# Mutating a minibinder against a MutT/nudix family protein

The target was a MutT/nudix family protein: MSVLLDGGSGRYRVLVVKRVESSIDPWSGDWALPGGRMEATDPDLRATAVRETLEETGIDLRSSAEFMFELDFFSPTNAPWMHVKPFAYRLLRHVDVRLSRELSDYVWVYLDDLRESIDQSGRPEFRLAGGGRIWGMTARILLAVKERLGYR

The starting minibinder was: GVSDREISELLHDLYKKYPIEAPLEEGGFSPADLKRFGATLEQLVEFLAQFNKEAAKEFEKRYKEIEAKN

This is the structural model for those sequences.
């Protein structure tokens, strides 16, 4: 999973992508980070994150970004057997986002504009200006990124 | 195997047939997301059973039928 950061001098924005919406799918339209399953051709999970980011967003992290840090594994609460490792990259130049068919939208969100609120279950979420939300494991990952970068 | 598109179509049919409500808490990974991140059939069935056990049983049956045809 990729945490793609743009900016510097203490103010970063992160790329989040939106799954294609379906009126009957209760999970559709969620905002997420680029990522997916390790394939046999990937030498490690960091390579998986690079490949998935290219496939989903058209951004080649090898030529456009520098690796910053990795976080420990995260798991969804309702799928604790699923382990996801986030890798943070910082853009070195302007990139155009070109979404795969599975994605319908993207936004660059400033980390200091991600203001935590609490859902009905006492769990963190972020509300986006366009009306969407980031929640669940993705919200927990972004909180950890903010903390790592010295945000409150 | 079973492709991400085939999984999405199967899940689409199940969401039309069975009452599965939007998650109220941490569950931002859909069944399709879990498959994309490498979940096994058994893990997907267990996940779906949290929401509707009949849907989980039908998912397993149809998944195996698709897998056998591929």
């Amino acid at each position: 999973m990729s945490v793609l950061l743009d900016g510097g001098s203490g103010r970063y924005r992160v790329l989040v992508v939106k799954r294609v919406e379906s009126s009957i799918d209760p999970w559709s339209g969620d905002w997420a980070l680029p990522g997916g399953r390790m394939e046999a051709t990937d030498p490690d999970l960091r390579a998986t994150a690079v490949r998935e980011t290219l496939e989903e967003t058209g951004i080649d992290l090898r030529s456009s970004a520098e690796f910053m840090f990795e976080l420990d594994f995260f798991s969804p609460t309702n799928a604790p057997w699923m382990h996801v490792k986030p890798f943070a990259y910082r853009l070195l130049r302007h990139v155009d986002v070109r979404l795969s068919r599975e994605l319908s939208d993207y936004v660059w969100v400033y980390l200091d504009d991600l203001r935590e609120s609490i859902d009905q279950s006492g769990r963190p979420e972020f509300r986006l200006a366009g009306g969407g939300r980031i929640w669940g494991m993705t919200a927990r990952i972004l909180l950890a990124v903010k903390e790592r970068l010295g945000y409150r | 195997g079973v492709s991400d598109r085939e999984i999405s179509e199967l899940l689409h049919d199940l969401y039309k047939k069975y009452p599965i409500e939007a998650p109220l808490e941490e569950g931002g990974f859909s069944p399709a997301d879990l498959k994309r991140f490498g979940a096994t059939l058994e893990q997907l069935v267990e996940f779906l059973a949290q929401f509707n056990k009949e849907a989980a049983k039908e998912f397993e049956k149809r998944y195996k039928e698709i897998e056998a045809k591929n």

All structures and effects on binding were computed rather than measured.

## K35W

Binder K35, in helix 2, only grazed target R37. Replacing it with tryptophan was predicted to be beneficial, and this mutant became the running best. W35 lay against R37, and the backbones of binder W35 and A39 hydrogen-bonded to that arginine. The broad indole probably suited the flat, charged arginine side chain, although contacts also shifted around binder E26 and F29.

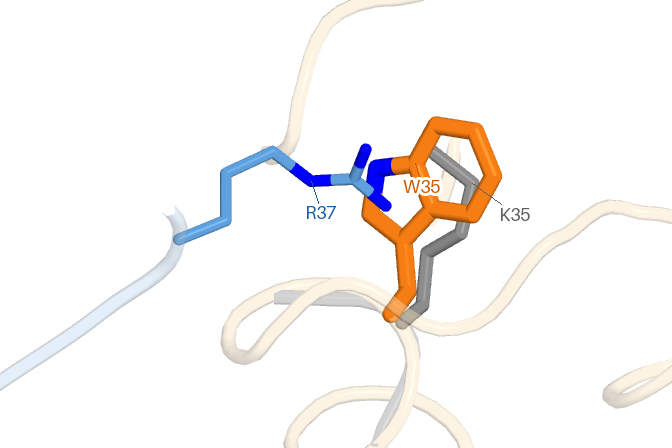
K35W beside target R37, with the old side chain gray, the new one orange and the target blue. Each close-up shows one of several predicted models, with close polar atoms joined by dashes; the description keeps to bonds found in a majority of the models.

## G27I

Binder loop residue G27 lightly touched target W135, G136 and M137. With isoleucine, predicted affinity decreased. I27 did pack against W135, but the loop may have needed glycine's small size or backbone freedom more than this contact.

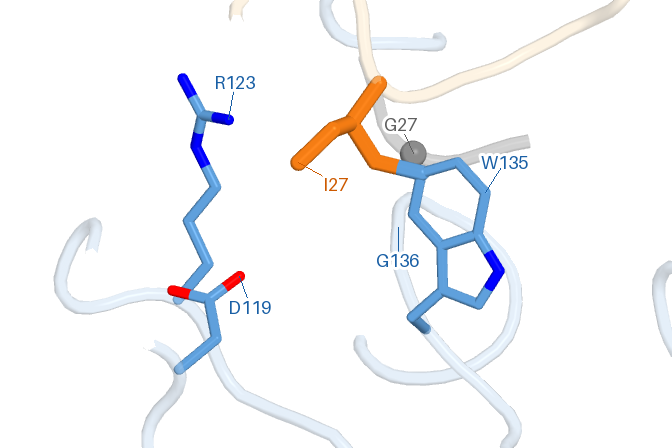
G27I with target D119, R123, W135 and G136.

## R5E, W35Q and Q43L

In the binder, R5 of helix 1 sat near the like-charged target R101, W35 engaged target R37, and Q43 of helix 3 rested on target W81. The combination was predicted to be strongly deleterious. No reliable bound structure emerged, so loss of the helpful indole was only one possible cause.

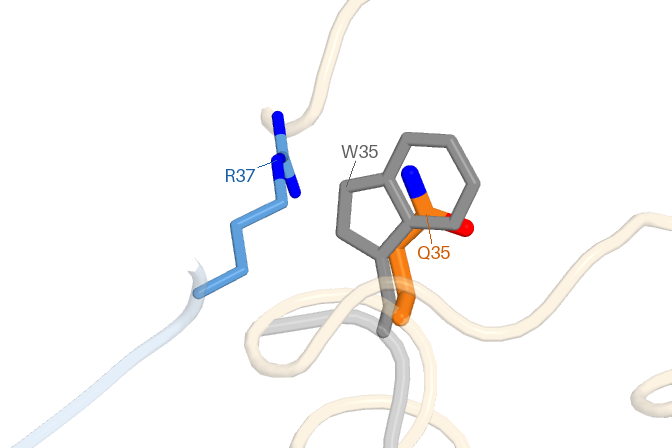
W35Q with target R37.

## K16I, F29L and L34F

Binder K16 in helix 1 touched target I24, loop residue F29 contacted target P76, M82 and M137, and L34 in helix 2 met target W81 and M82. Together, the mutations were predicted to weaken binding. I16 kept its partner and F34 added target N78 and A79, but L29 lost M82 and M137. Poorer filling at position 29 was a plausible, though unisolated, cause.

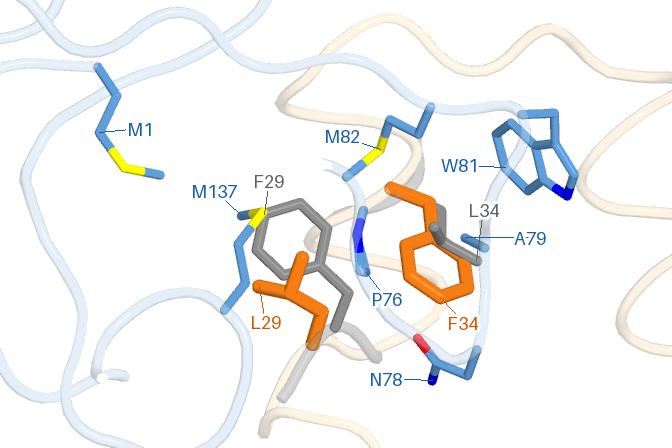
F29L and L34F with target P76, N78, A79, W81, M82 and M137.

## I20F

Binder loop residue I20 made only glancing contact with target P26 and W27. Phenylalanine was predicted to be neutral and was not kept. Its ring settled against W27, apparently adding little.

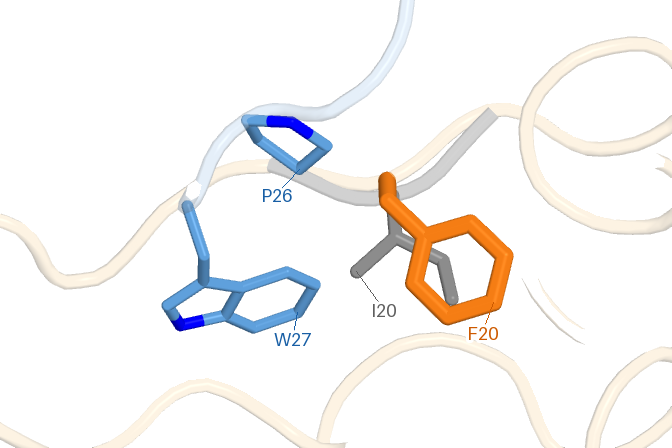
I20F with target P26 and W27.

## K16I, R36Y and F51I

Binder K16 touched target I24, and F51 in helix 3 touched target W27. Binder R36, in helix 2, formed a salt bridge with target E56 and hydrogen bonds with the target backbone at G35 and R37, but lay near positive target R19. The predicted effect was negative. Both isoleucines preserved the packing, whereas Y36 retained only the backbone bond to R37. The lost polar contacts may have mattered, but the other mutations could not be excluded.

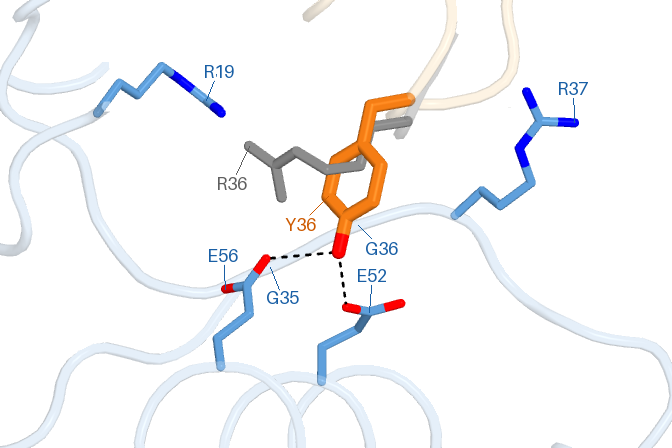
R36Y with target R19, G35, R37 and E56.

## F29L, A39F and Q43M

Binder F29 nestled against target P76, M82 and M137. Binder A39, in a loop, and Q43 both touched target W81, and the A39 backbone bonded to target R37. Predicted affinity decreased sharply. The mutant could not be placed on the target with confidence, leaving no contacts to explain the drop.

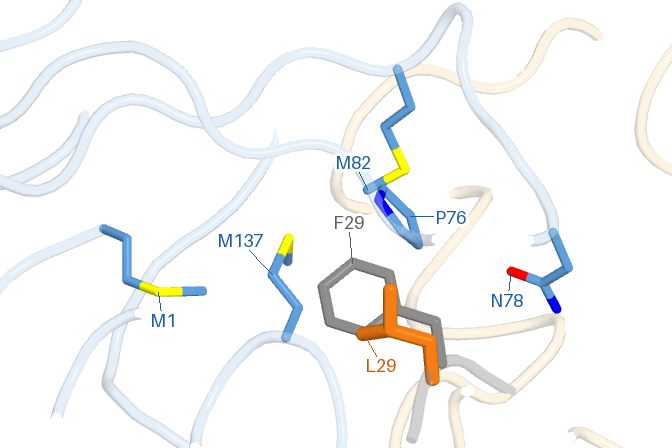
F29L with target M1, P76, N78, M82 and M137.

## F51L

Binder F51 leaned on target W27. Leucine left predicted affinity essentially unchanged and was not adopted. L51 still reached W27, suggesting that this contact did not require an aromatic ring.

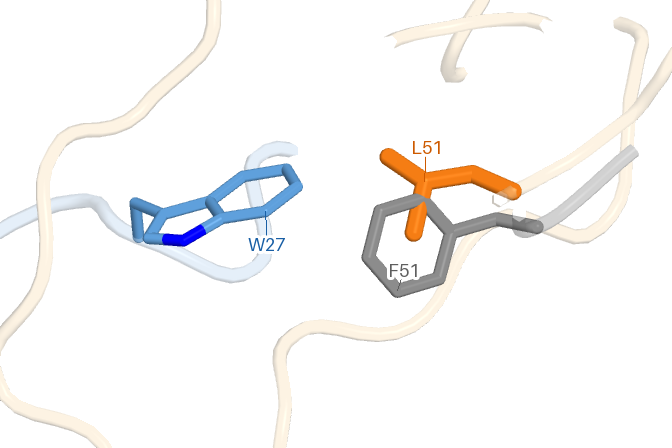
F51L with target W27.

## L34Q

Binder L34 lay against target W81 and M82. Glutamine was predicted to be deleterious. Q34 touched target A79 and M82 but lost W81, and binder F37 also lost M82. A polar amide was probably a poor match for this hydrophobic patch.

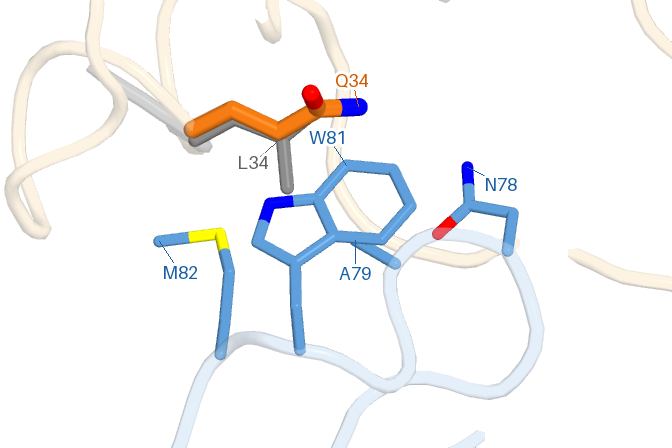
L34Q with target N78, A79, W81 and M82.

## R36H

Binder R36 paired with target E56 while sitting near the like charge of target R19. Histidine was predicted to strengthen binding and joined W35 in the running best. H36 kept the bonds to the target backbone at G35 and R37, packed against target G36, and replaced the E56 salt bridge with a hydrogen bond. The mostly uncharged imidazole probably eased repulsion from R19 while preserving polar contacts that tyrosine had lacked.

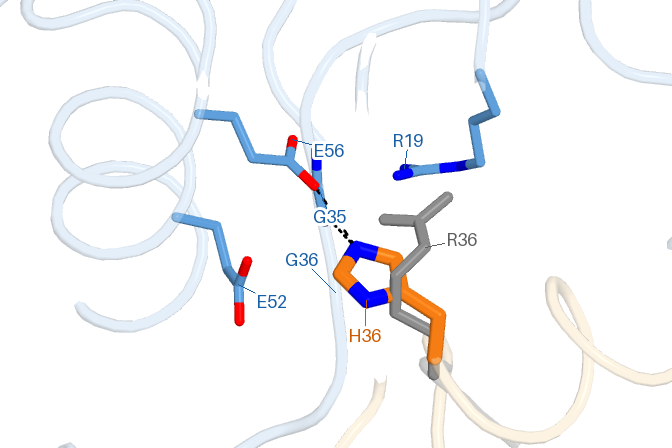
R36H with target R19, G35, G36 and E56.

## F37L

Binder F37, in helix 2, covered target M1, G35, G36 and M82. The predicted effect of leucine was negative. L37 no longer reached G35, and binder F29 traded target M82 for M1. Despite gains nearby, the shorter, branched side chain seemed unable to span this surface.

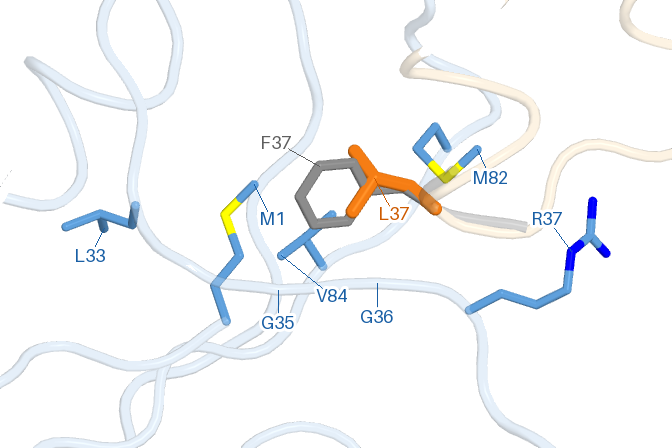
F37L with target M1, G35, G36 and M82.

## A22I, F29W and D33Q

Binder loop residue A22 touched target P26 and W27, F29 contacted target P76, M82 and M137, and D33 in helix 2 formed a salt bridge with target R19. Predicted affinity increased, and all three mutations entered the running best.

W29 kept the phenylalanine's partners and added target M1 and V84, while I22 and Q33 made only marginal contact. The binder shifted, so that its G27 and G28 backbones hydrogen-bonded to target T77 and its Y15 left target I24, D25 and P26. Fuller hydrophobic packing and the new bonds may have outweighed the lost salt bridge, but no single mutation could be credited.

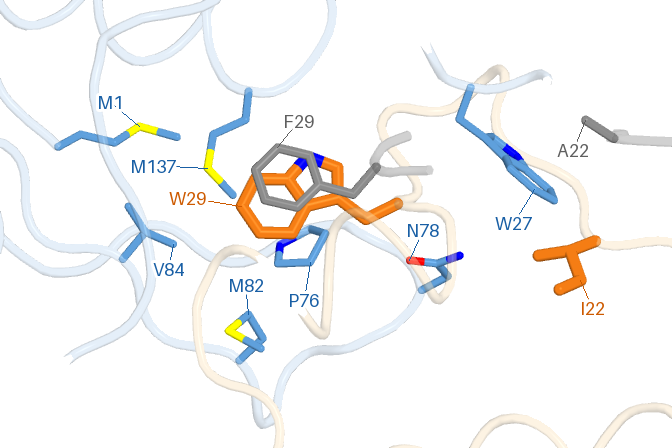
F29W and A22I with target M1, W27, P76, M82, V84 and M137.

## E9R

Binder E9, in helix 1, scarcely reached target I24. Reversing its charge was predicted to be neutral, and the running best stood. R9 was just as peripheral, which probably explained the tolerance.

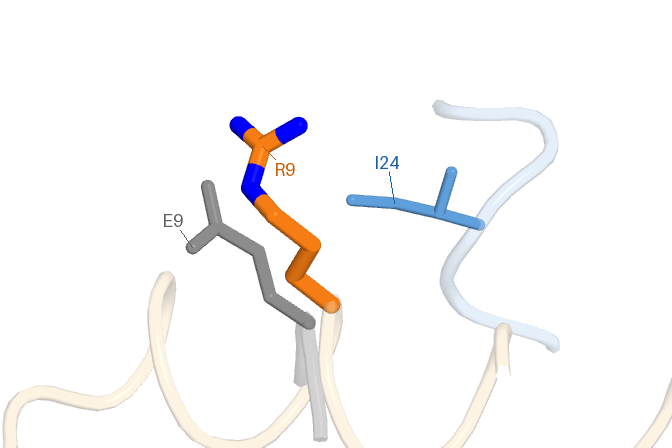
E9R with target I24.

## E9D

The same binder glutamate, at the fringe of target I24, was shortened to aspartate. The predicted effect was negligible, and E9 was retained. D9 had no stable partner, again suggesting a minor position. Binder H36 gained contacts with target G35 and E56 without evident benefit.

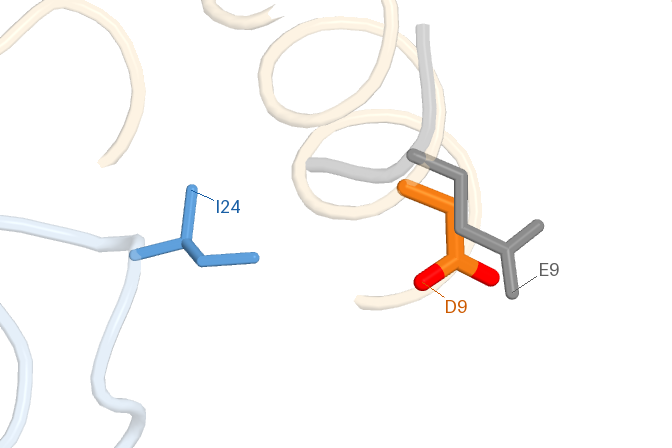
E9D with target I24.

## P23Y, G38F and Q43V

In the binder's loops, P23 brushed target N78 and G38 brushed target R37 and M82, while helical Q43 rested on target W81. This mutant was predicted to weaken binding greatly and gave no dependable bound structure. Crowding at position 38, altered loop shape or loss of the W81 contact could each have contributed.

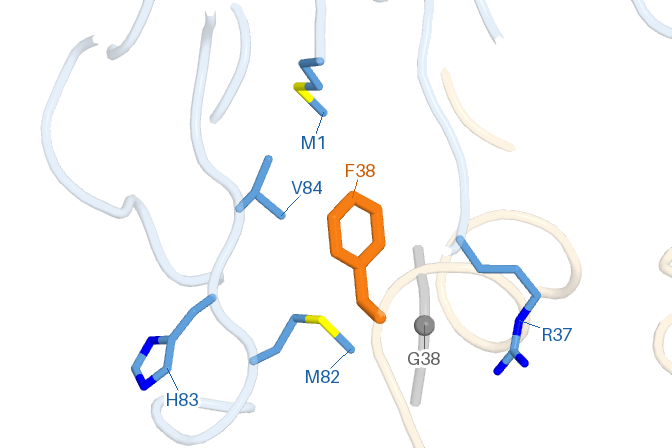
G38F, laid onto the earlier design's pose, with target M1, R37, M82, H83 and V84.

## F37M

Binder F37 now contacted target M1, G35 and G36. Methionine was predicted to be neutral and was not carried forward. M37 kept these partners and added target V84. Unlike leucine, its long, flexible chain apparently had enough reach to stand in for the ring.

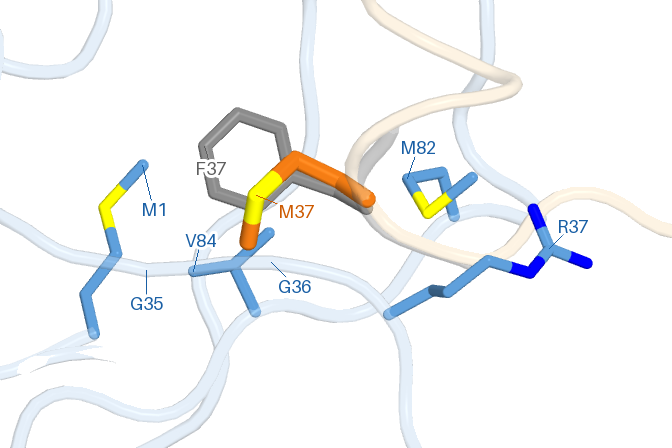
F37M with target M1, G35, G36 and V84.

## The final design

The overall best carried A22I, F29W, D33Q, K35W and R36H. It was predicted to bind far better than the starting design, with a confidently modelled interface.

Its sequence was: GVSDREISELLHDLYKKYPIEIPLEEGGWSPAQLWHFGATLEQLVEFLAQFNKEAAKEFEKRYKEIEAKN

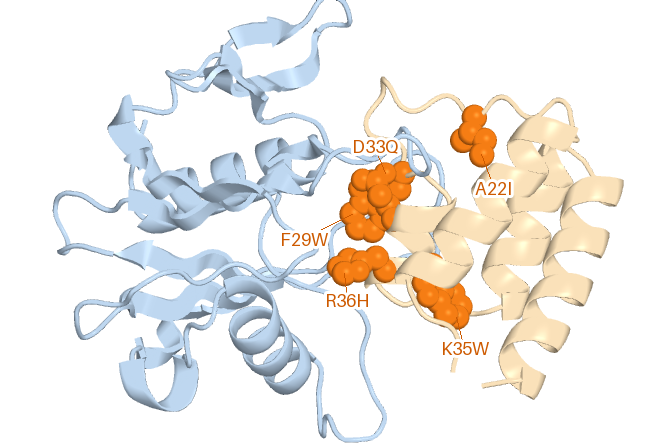
The final complex, with the target pale blue, the binder pale orange and side chains that differ from the start as orange spheres.

## What this target wants from a binder

The predictions favored an interface carried by binder helix 2 and the loop before it. Tryptophan at 29, introduced alongside I22 and Q33, filled the hydrophobic surface of target M1, P76, M82, V84 and M137. Binder position 34 favored nonpolar leucine against target W81 and M82, and 35 a broad aromatic ring against target R37. At 36, a compact, mostly neutral hydrogen bonder suited the neighborhood of target R19 and G35. Position 37 needed a hydrophobic side chain long enough to reach G35, either phenylalanine or methionine. Binder positions 9, 20 and 51 tolerated the single mutations tried.

The predictions disfavored bulk at binder G27, a polar amide at 34 and leucine at 37. Combinations containing L29 or Y36 also fared poorly. Binder Q43, against target W81, seemed safest left alone: every mutant that replaced it lost much predicted affinity, although it was never changed by itself.